Designing a nanobody against a GFA family protein

A glutamate on an exposed loop of the target, a GFA family protein from Rubrobacteraceae, draws several arginines of the starting nanobody around it. Every structure here is computed, and every change in binding reflects a prediction model's judgement of the interface rather than a measurement.

Target sequence: MPKDGGDSAEGGCRCGAVAFRASAEPTAVVYCHCSDCRRSNGAPVSLWAGYRSEEVQLTRAEPTVYESSPGVRRSFCGTCGSPIYFEDERLPGETYLPAGVFDDPESFEPEAHDWVSRRLRWFDVLDGLPRHEKSSILR

Starting nanobody: QVQLQESGGGLVQPGGSLRLSCAASGFPISTARTRWYRQAPGEEREFVAFIFRRTGYSNYADSVKGRFTISRDNGKNTLYLQMNSLKPEDTAVYFCVARRMYEPRSWGQGTQVTVSS

Predicted structure:
């Protein structure tokens, strides 16, 4: 396998029980303002790094998985609660991880805002990025 | 057609400088994540540098920090790598890479840099 030094990124949950390695650049780095992401992560917005699922390897314990709606699985550390990833059956072969659980979140550049139709009106990121009323990942 | 074409490679003495260019066609380079990679003979490709499309934040492999500078000119649709204080271990084929959101990577064909006395 070719060496892609600088493409890989590692991360994990707050307590260290769950860890992962992403072996390539993300396919997208996108903010999501939707209510499901807000409730799942407990923050006014989530920033997701998207990957092909085969590029993401769990390197320690398995996270707990919750089906938040039909075909949507969200995982989190069963010990400390940190969200780890989501997968959606409408996006086969893709895995999305919160940028905040990576060891070096500064390496991600956000590219767009999804679900601005659900954005909390007191929270706005003034970055000039493209804004989508709904999901850019479900096209 | 999305295309990347590197240029500016060549033979240079140790301590010398070169400036590589990567001309993009078929898409605005400002819409893509861009990076430089290199591959020495018999080695795997390795990361050299990246630059963010909006803020210009950039970072480098440890082996080139302080000697190489990545930059971009959106008006010319071109990514650059300024290479100073070149060493024999910098000898490699240098590739530029671009990736638009949700798209696979696009690679250039590479430009040879040879550093020898």
């Amino acid at each position: 396998m070719p060496k892609d030094g600088g493409d890989s990124a590692e991360g994990g949950c707050r307590c260290g029980a769950v860890a992962f390695r992403a072996s390539a650049e993300p396919t997208a780095v996108v903010y999501c303002h939707c209510s499901d992401c807000r409730r799942s992560n407990g923050a006014p917005v989530s920033l997701w790094a998207g990957y092909r699922s085969e590029e993401v390897q769990l390197t320690r314990a398995e996270p707990t998985v919750y089906e938040s709606s039909p075909g949507v699985r969200r995982s989190f550390c069963g010990t400390c609660g940190s969200p780890i990833y989501f997968e959606d059956e409408r996006l086969p072969g893709e895995t999305y991880l919160p940028a905040g659980v990576f060891d070096d979140p500064e390496s991600f550049e956000p590219e767009a805002h999804d679900w601005v139709s659900r954005r909390l009106r007191w929270f706005d990121v003034l970055d000039g990025l493209p804004r989508h009323e709904k999901s850019s990942i479900l096209r | 057609q999305v295309q990347l074409q590197e240029s500016g490679g060549g033979l240079v003495q140790p301590g010398g400088s070169l400036r590589l260019s990567c001309a993009a066609s078929g898409f605005p380079i400002s819409t893509a994540r861009t990076r430089w990679y290199r591959q020495a003979p018999g080695e795997e490709r390795e990361f050299v540098a990246f630059i963010f499309r909006r803020t210009g934040y950039s970072n480098y492999a440890d082996s080139v920090k302080g000697r190489f500078t990545i930059s971009r000119d959106n008006g010319k649709n071109t990514l650059y790598l300024q290479m100073n204080s070149l060493k024999p271990e910098d000898t490699a084929v240098y590739f530029c890479v671009a990736r638009r959101m949700y798209e696979p990577r696009s690679w250039g064909q590479g430009t040879q840099v040879t550093v020898s006395s």

Residues are numbered sequentially along each chain, not by an antibody scheme. That glutamate is the target's Glu25. It forms salt bridges with the binder's Arg33 and Arg35 in CDR1 and Arg105 in CDR3; the latter two also reach the target's Asp7. The binder's CDR2 lies along the target's Glu109, and its CDR3 meets the strand beginning at Thr27.

Substitutions are always in the binder. Each variant is compared with the baseline, the best design so far, which changes only when a variant is carried forward.

Problem: What does R54Y + R99E + Y102L, spanning CDR2 and CDR3, do?

Solution: It brings a large predicted loss, and the model cannot place the binder reliably. In the baseline, Arg54 touches the target's Asp127 and Leu129, Arg99 hydrogen-bonds to the Glu25 backbone, and Tyr102 rests against Ala28, Ser136, Ile137 and Arg139. An acid at position 99 may be repelled by Glu25, but the three effects cannot be separated.

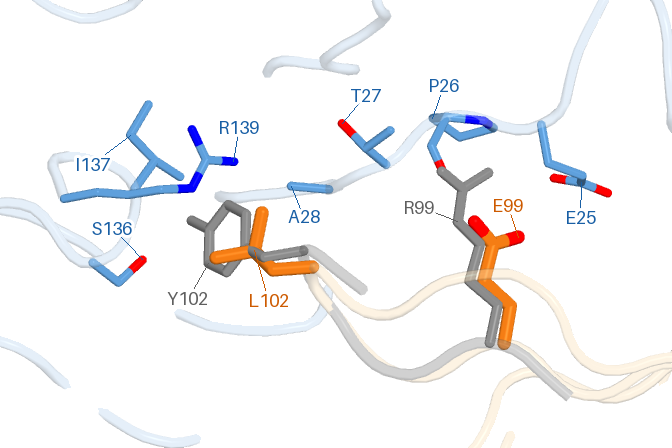
Y102L and R99E near the target's Glu25, Thr27 and Ile137, with old side chains gray, new ones orange and target residues blue. These views use one predicted model apiece and draw its polar contacts as dashes; the description keeps to bonds found in a majority of the models.

Problem: How does Y102N fare alone?

Solution: Predicted affinity is lower. Asn102 keeps the backbone hydrogen bond to the target's Thr27 but loses the tyrosine's hydrogen bond to Ser136 and its contacts with Ala28, Ile137 and Arg139. The small amide probably cannot cover the surface that the ring does.

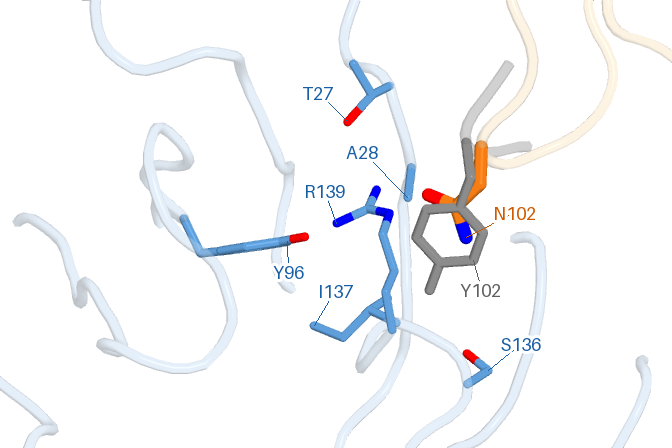
Y102N beside the target's Thr27, Ala28, Ser136, Ile137 and Arg139.

Problem: What follows from R54K in CDR2?

Solution: Predicted affinity is essentially unchanged, and the baseline stays. Lys54 still bonds through its backbone to the target's Glu109 and touches Leu129. It gives up the arginine's contacts with Asp127, which therefore seem dispensable.

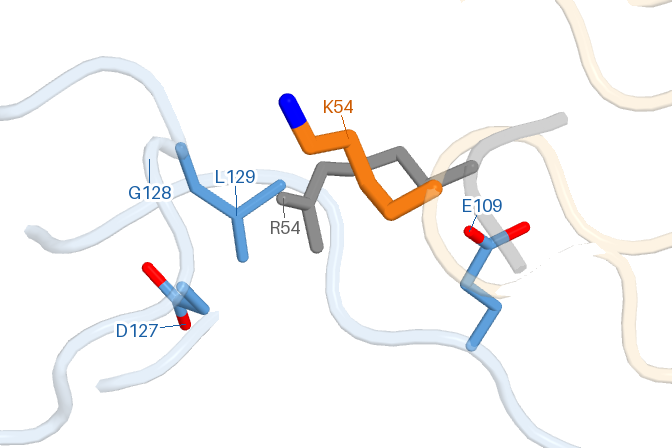
R54K with the target's Glu109, Asp127 and Leu129.

Problem: How does R54W + R99Y + Y102V compare?

Solution: The modelled interface deteriorates sharply, leaving no trustworthy arrangement to inspect. Bulky rings replace the arginines near the target's Glu109 and Glu25, while valine removes the ring that reaches Ile137. Any of these could contribute.

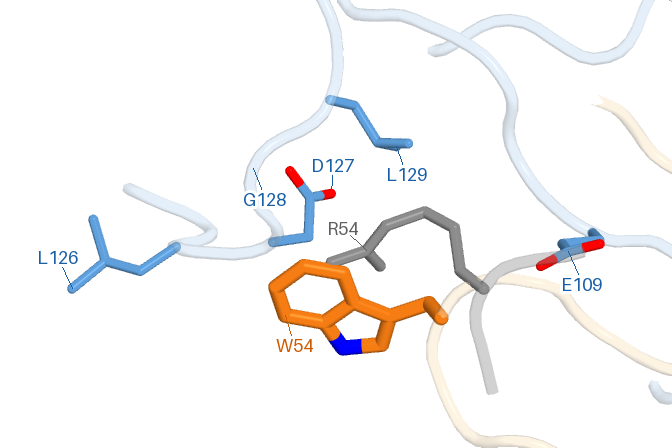
R54W with the target's Glu109, Asp127 and Leu129.

Problem: What about R35V + F52I + R99K, one substitution in each CDR?

Solution: This is a far poorer predicted binder, with an uncertain position on the target. Valine cannot reproduce Arg35's salt bridges to the target's Asp7 and Glu25, a plausible cause. However, the ring lying against Ser107 through Glu109 is also gone, and lysine's effect is not isolated.

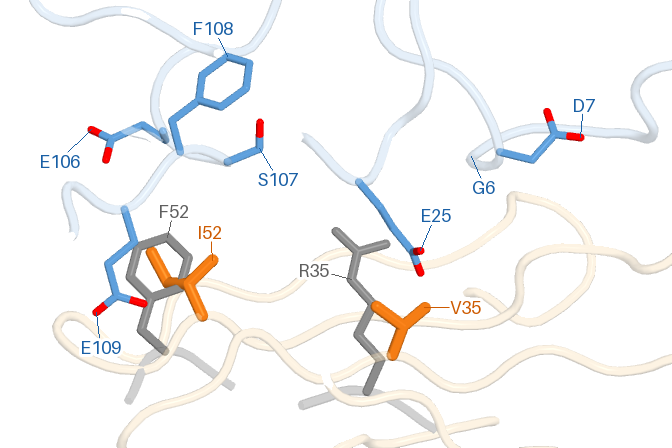
F52I and R35V near the target's Asp7, Glu25, Ser107 and Glu109.

Problem: What does F52L + Y57R do in CDR2?

Solution: The pair is expected to enhance affinity and becomes the baseline. Tyr57 only grazed the target's Glu106, whereas Arg57 forms a salt bridge with Asp104. Leu52 keeps contact with Ser107 and Glu109 but lets go of Phe108.

Nearby, the binder's Arg53 gains a hydrogen bond to the target's Pro110 backbone, and Thr55 gains a backbone bond to Glu109. The added charge and smaller side chain may together seat the loop better against this acidic edge.

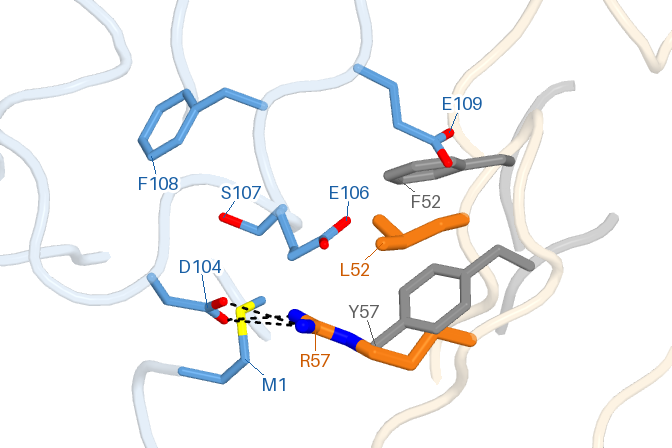
F52L and Y57R with the target's Asp104, Glu106, Ser107 and Glu109.

Problem: How does F50H + R57L, also in CDR2, fare?

Solution: The result is a predicted loss. Phe50 touched the target's Gly6 and Arg57 paired with Asp104, but neither replacement holds a lasting contact. The binder's Thr55 also loses a hydrogen bond to Glu109. This fits a useful charge at position 57, although histidine may share the cost.

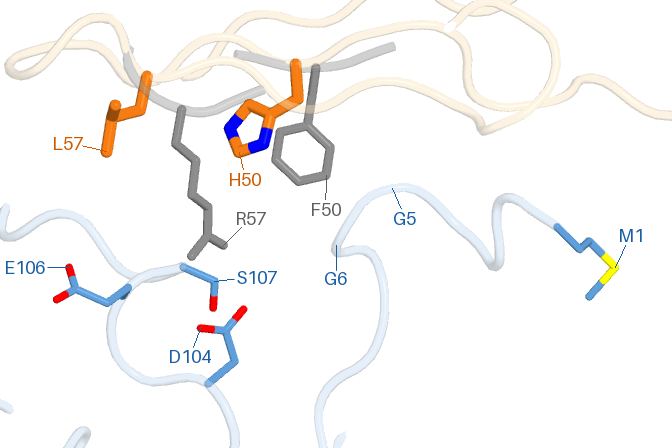
R57L and F50H near the target's Gly6 and Asp104.

Problem: What is the effect of F50G + R105F?

Solution: Predicted affinity falls steeply, and no dependable complex emerges. Phenylalanine cannot replace Arg105's salt bridges with the target's Asp7 and Glu25. Glycine also removes the side chain beside the target's Gly6 and may loosen the binder's own strand.

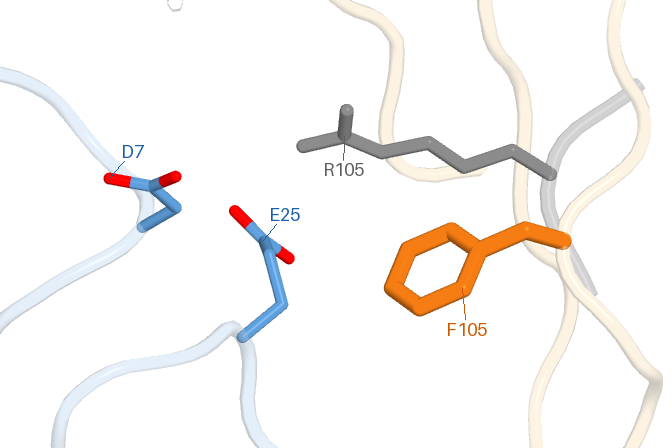
R105F with the target's Asp7 and Glu25.

Problem: What happens with R35L + R57I?

Solution: These are expected to reduce affinity greatly, and the binder's placement becomes unreliable. Arg35 paired with the target's Asp7 and Glu25, and Arg57 with Asp104. Hydrocarbon side chains offer those acids no partner, so both ends of the interface probably suffer.

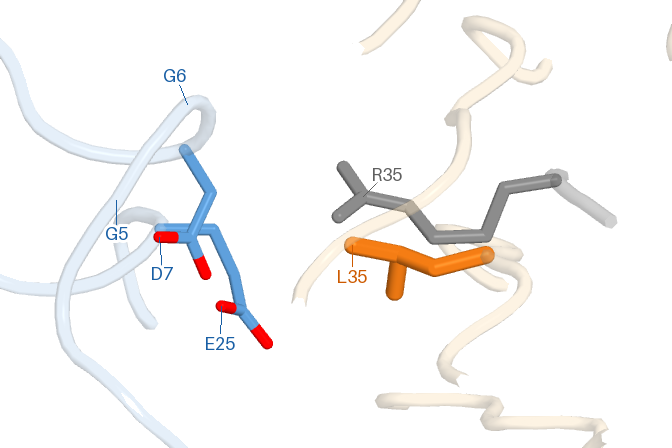
R35L with the target's Gly6, Asp7 and Glu25.

Problem: How does F50L + N59T + R99Y, in CDR2 and CDR3, compare?

Solution: A large predicted loss follows, without a credible docking. In this baseline Phe50 touches the target's Gly6, Asn59 has no persistent partner, and Arg99 forms a salt bridge with Glu25. Losing that charge is a reasonable suspect, though an unproven one.

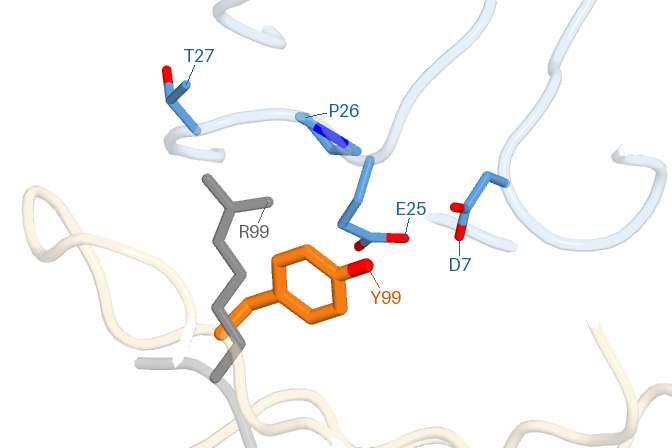
R99Y near the target's Glu25, Pro26 and Thr27.

Problem: What does R57K + Y102N do?

Solution: The modelled interface deteriorates greatly. Lys57 stays positive yet loses the salt bridge to the target's Asp104, perhaps lacking arginine's reach. Asn102 bonds to the backbones of Thr27 and Ser136 but again gives up the ring's packing. CDR2 also sheds contacts with Ser107 and Glu109, and new ones, including a salt bridge from the binder's Arg53 to Glu109, do not compensate.

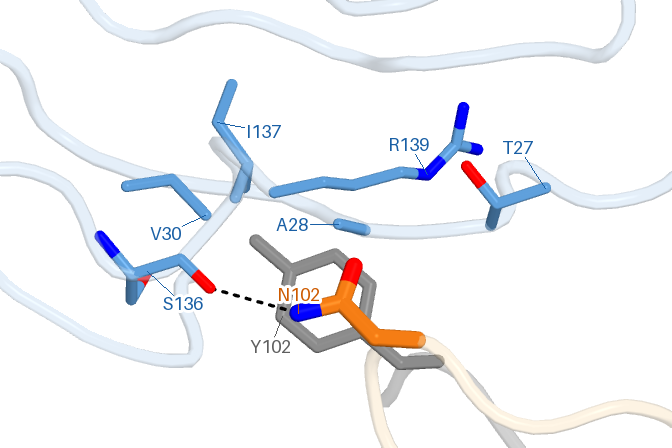
Y102N with the target's Thr27, Ala28, Ser136 and Ile137.

Problem: How does R54M fare alone?

Solution: Predicted affinity is higher, and this variant is carried forward. Met54 keeps the arginine's backbone hydrogen bond and packing with the target's Glu109, and adds contact with Pro110. A flexible, nonpolar chain plausibly suits the proline ring. Together with R54K, this suggests that position 54 needs neither arginine nor a charge.

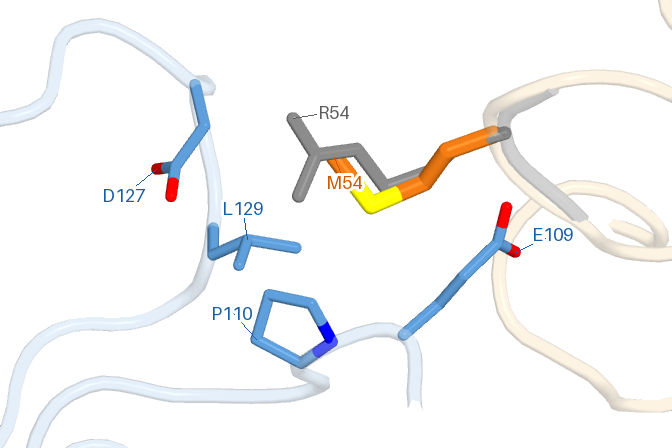
R54M with the target's Glu109, Pro110, Asp127 and Leu129.

Problem: What comes of F50I + R99K + M101I?

Solution: The modelled interface improves, giving a new baseline. Lys99 stays against the target's Glu25 and exchanges the arginine's salt bridge for a hydrogen bond to the Thr27 backbone. Ile101 keeps methionine's contacts with Ala28 and Glu111 but not Ala112. Ile50 has no regular partner, where phenylalanine only brushed Gly6.

These contacts do not clearly explain the gain, and no one substitution can be credited. Lysine at 99 is evidently compatible with the site, despite its earlier appearance alongside R35V and F52I.

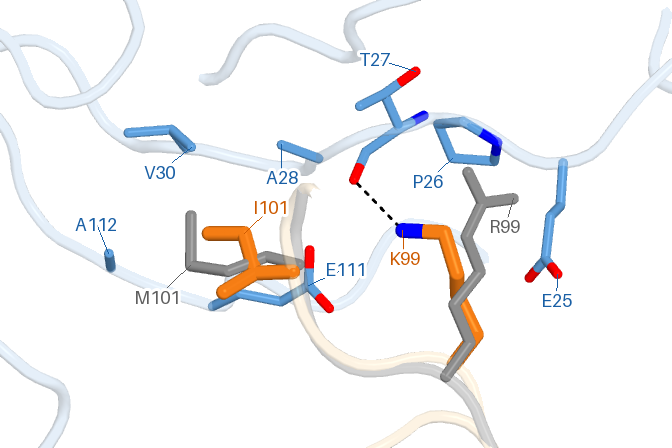
M101I and R99K with the target's Glu25, Thr27, Ala28 and Glu111.

Problem: What does R33Y + R53F + I101N do across the three CDRs?

Solution: Predicted affinity is much lower. Tyr33 bonds to the target's Glu109 backbone but forfeits the arginine's salt bridges with Glu25 and Glu111. Phe53 lies against Glu109 and Glu111 and loses the hydrogen bond to Pro110. Although Asn101 adds hydrogen bonds to Val29 and Glu111, neutral contacts seem a poor exchange for positive charge among these acids.

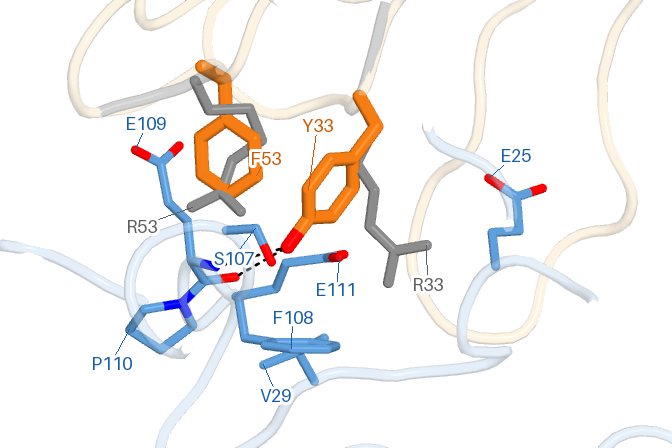
R33Y and R53F near the target's Glu25, Glu109, Pro110 and Glu111.

Problem: How does L52N + Y102D compare?

Solution: It is a much poorer predicted binder, and the model settles on no convincing complex. Leu52 rested against the target's Glu109, and Tyr102 against Ala28, Ile137 and their neighbors. Both become small and polar, and aspartate brings negative charge to an already acidic site, which may add to the cost.

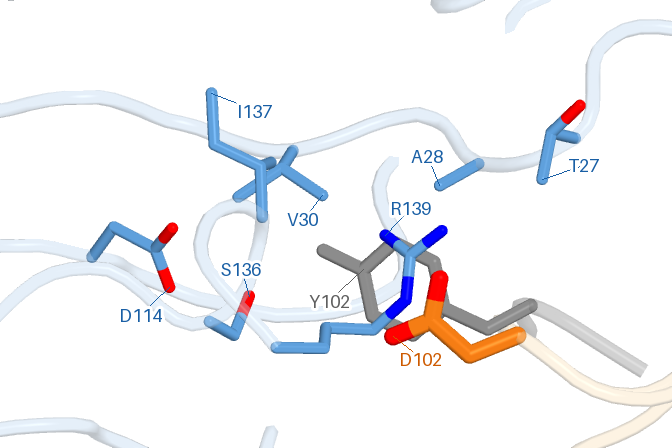
Y102D, laid onto the earlier design's pose, with the target's Ala28, Asp114, Ile137 and Arg139.

Problem: What does R105E do on its own?

Solution: It is expected to reduce affinity severely, leaving the binder's position unresolved. Arg105 bridged the target's Asp7 and Glu25, and glutamate would face both with a like charge. With nothing else changed, the loss traces to this position, most likely through broken salt bridges and repulsion.

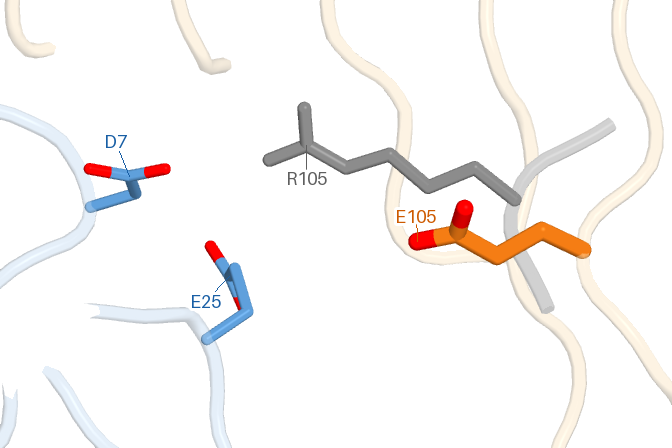
R105E with the target's Asp7 and Glu25.

Problem: What about R57N + Y102V + R105L?

Solution: The predicted loss is large, and the modelled arrangement cannot be trusted. The variant removes the binder's charged partners for Asp104, Asp7 and Glu25, along with the ring beside Ile137. That agrees with earlier results without ranking the three positions.

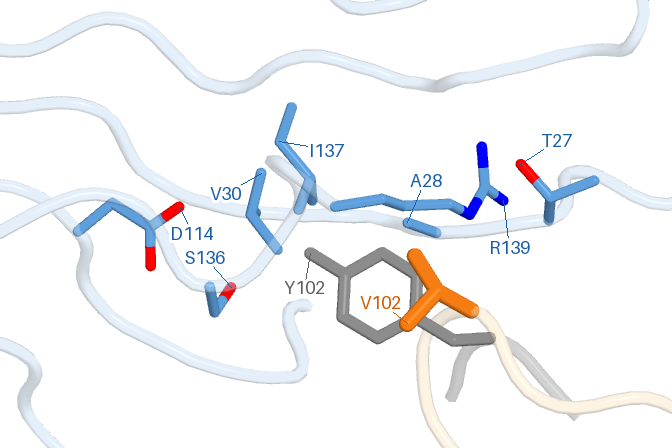
Y102V with the target's Ala28, Ser136, Ile137 and Arg139.

Problem: How does K99R + R105Q fare in CDR3?

Solution: Predicted affinity drops sharply. Gln105 only skims the target's Glu25, and the salt bridges to it and Asp7 disappear. Arg99 touches Glu25 but lacks lysine's bond to Thr27. Since earlier baselines accommodate Arg99, the missing charge at 105 is the likelier cause.

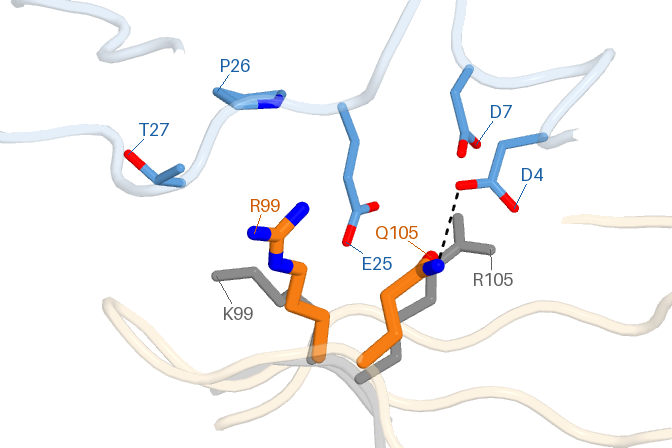
K99R and R105Q with the target's Asp7, Glu25 and Thr27.

The best design overall carries F50I + F52L + R54M + Y57R + R99K + M101I. It is a far better predicted binder than the start, and its interface is modelled with confidence.

Final nanobody: QVQLQESGGGLVQPGGSLRLSCAASGFPISTARTRWYRQAPGEEREFVAIILRMTGRSNYADSVKGRFTISRDNGKNTLYLQMNSLKPEDTAVYFCVAKRIYEPRSWGQGTQVTVSS

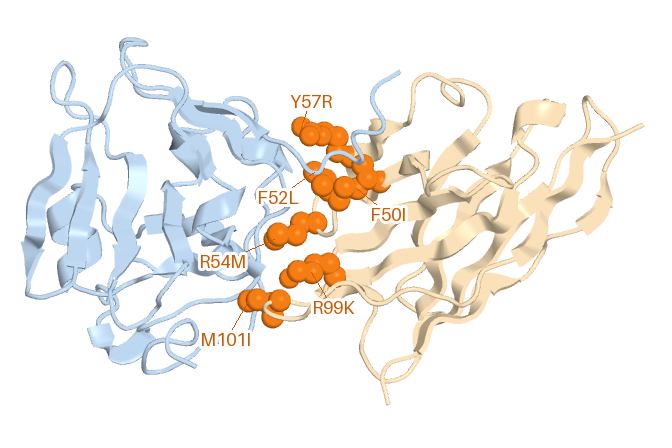
The whole final complex, with the target pale blue, the binder pale orange and side chains that differ from the start as orange spheres.

The predictions favor a binder that meets this target's acids with positive charge. That means arginines at binder positions 35 and 105 for Asp7 and Glu25, at 33 for Glu25 and Glu111, and at 57 for Asp104, with lysine or arginine at 99. The evidence is most direct for 105, since the others change only in combinations.

They also favor tyrosine at 102, covering the target's Ala28, Ser136, Ile137 and Arg139, and a CDR2 backbone that hydrogen-bonds to Glu109. Methionine at 54 suits Pro110, while leucine at 52 and isoleucine at 50 and 101 fit as parts of successful combinations. Avoid acidic or neutral replacements around Glu25, shorter side chains at 57, and small residues in place of Tyr102.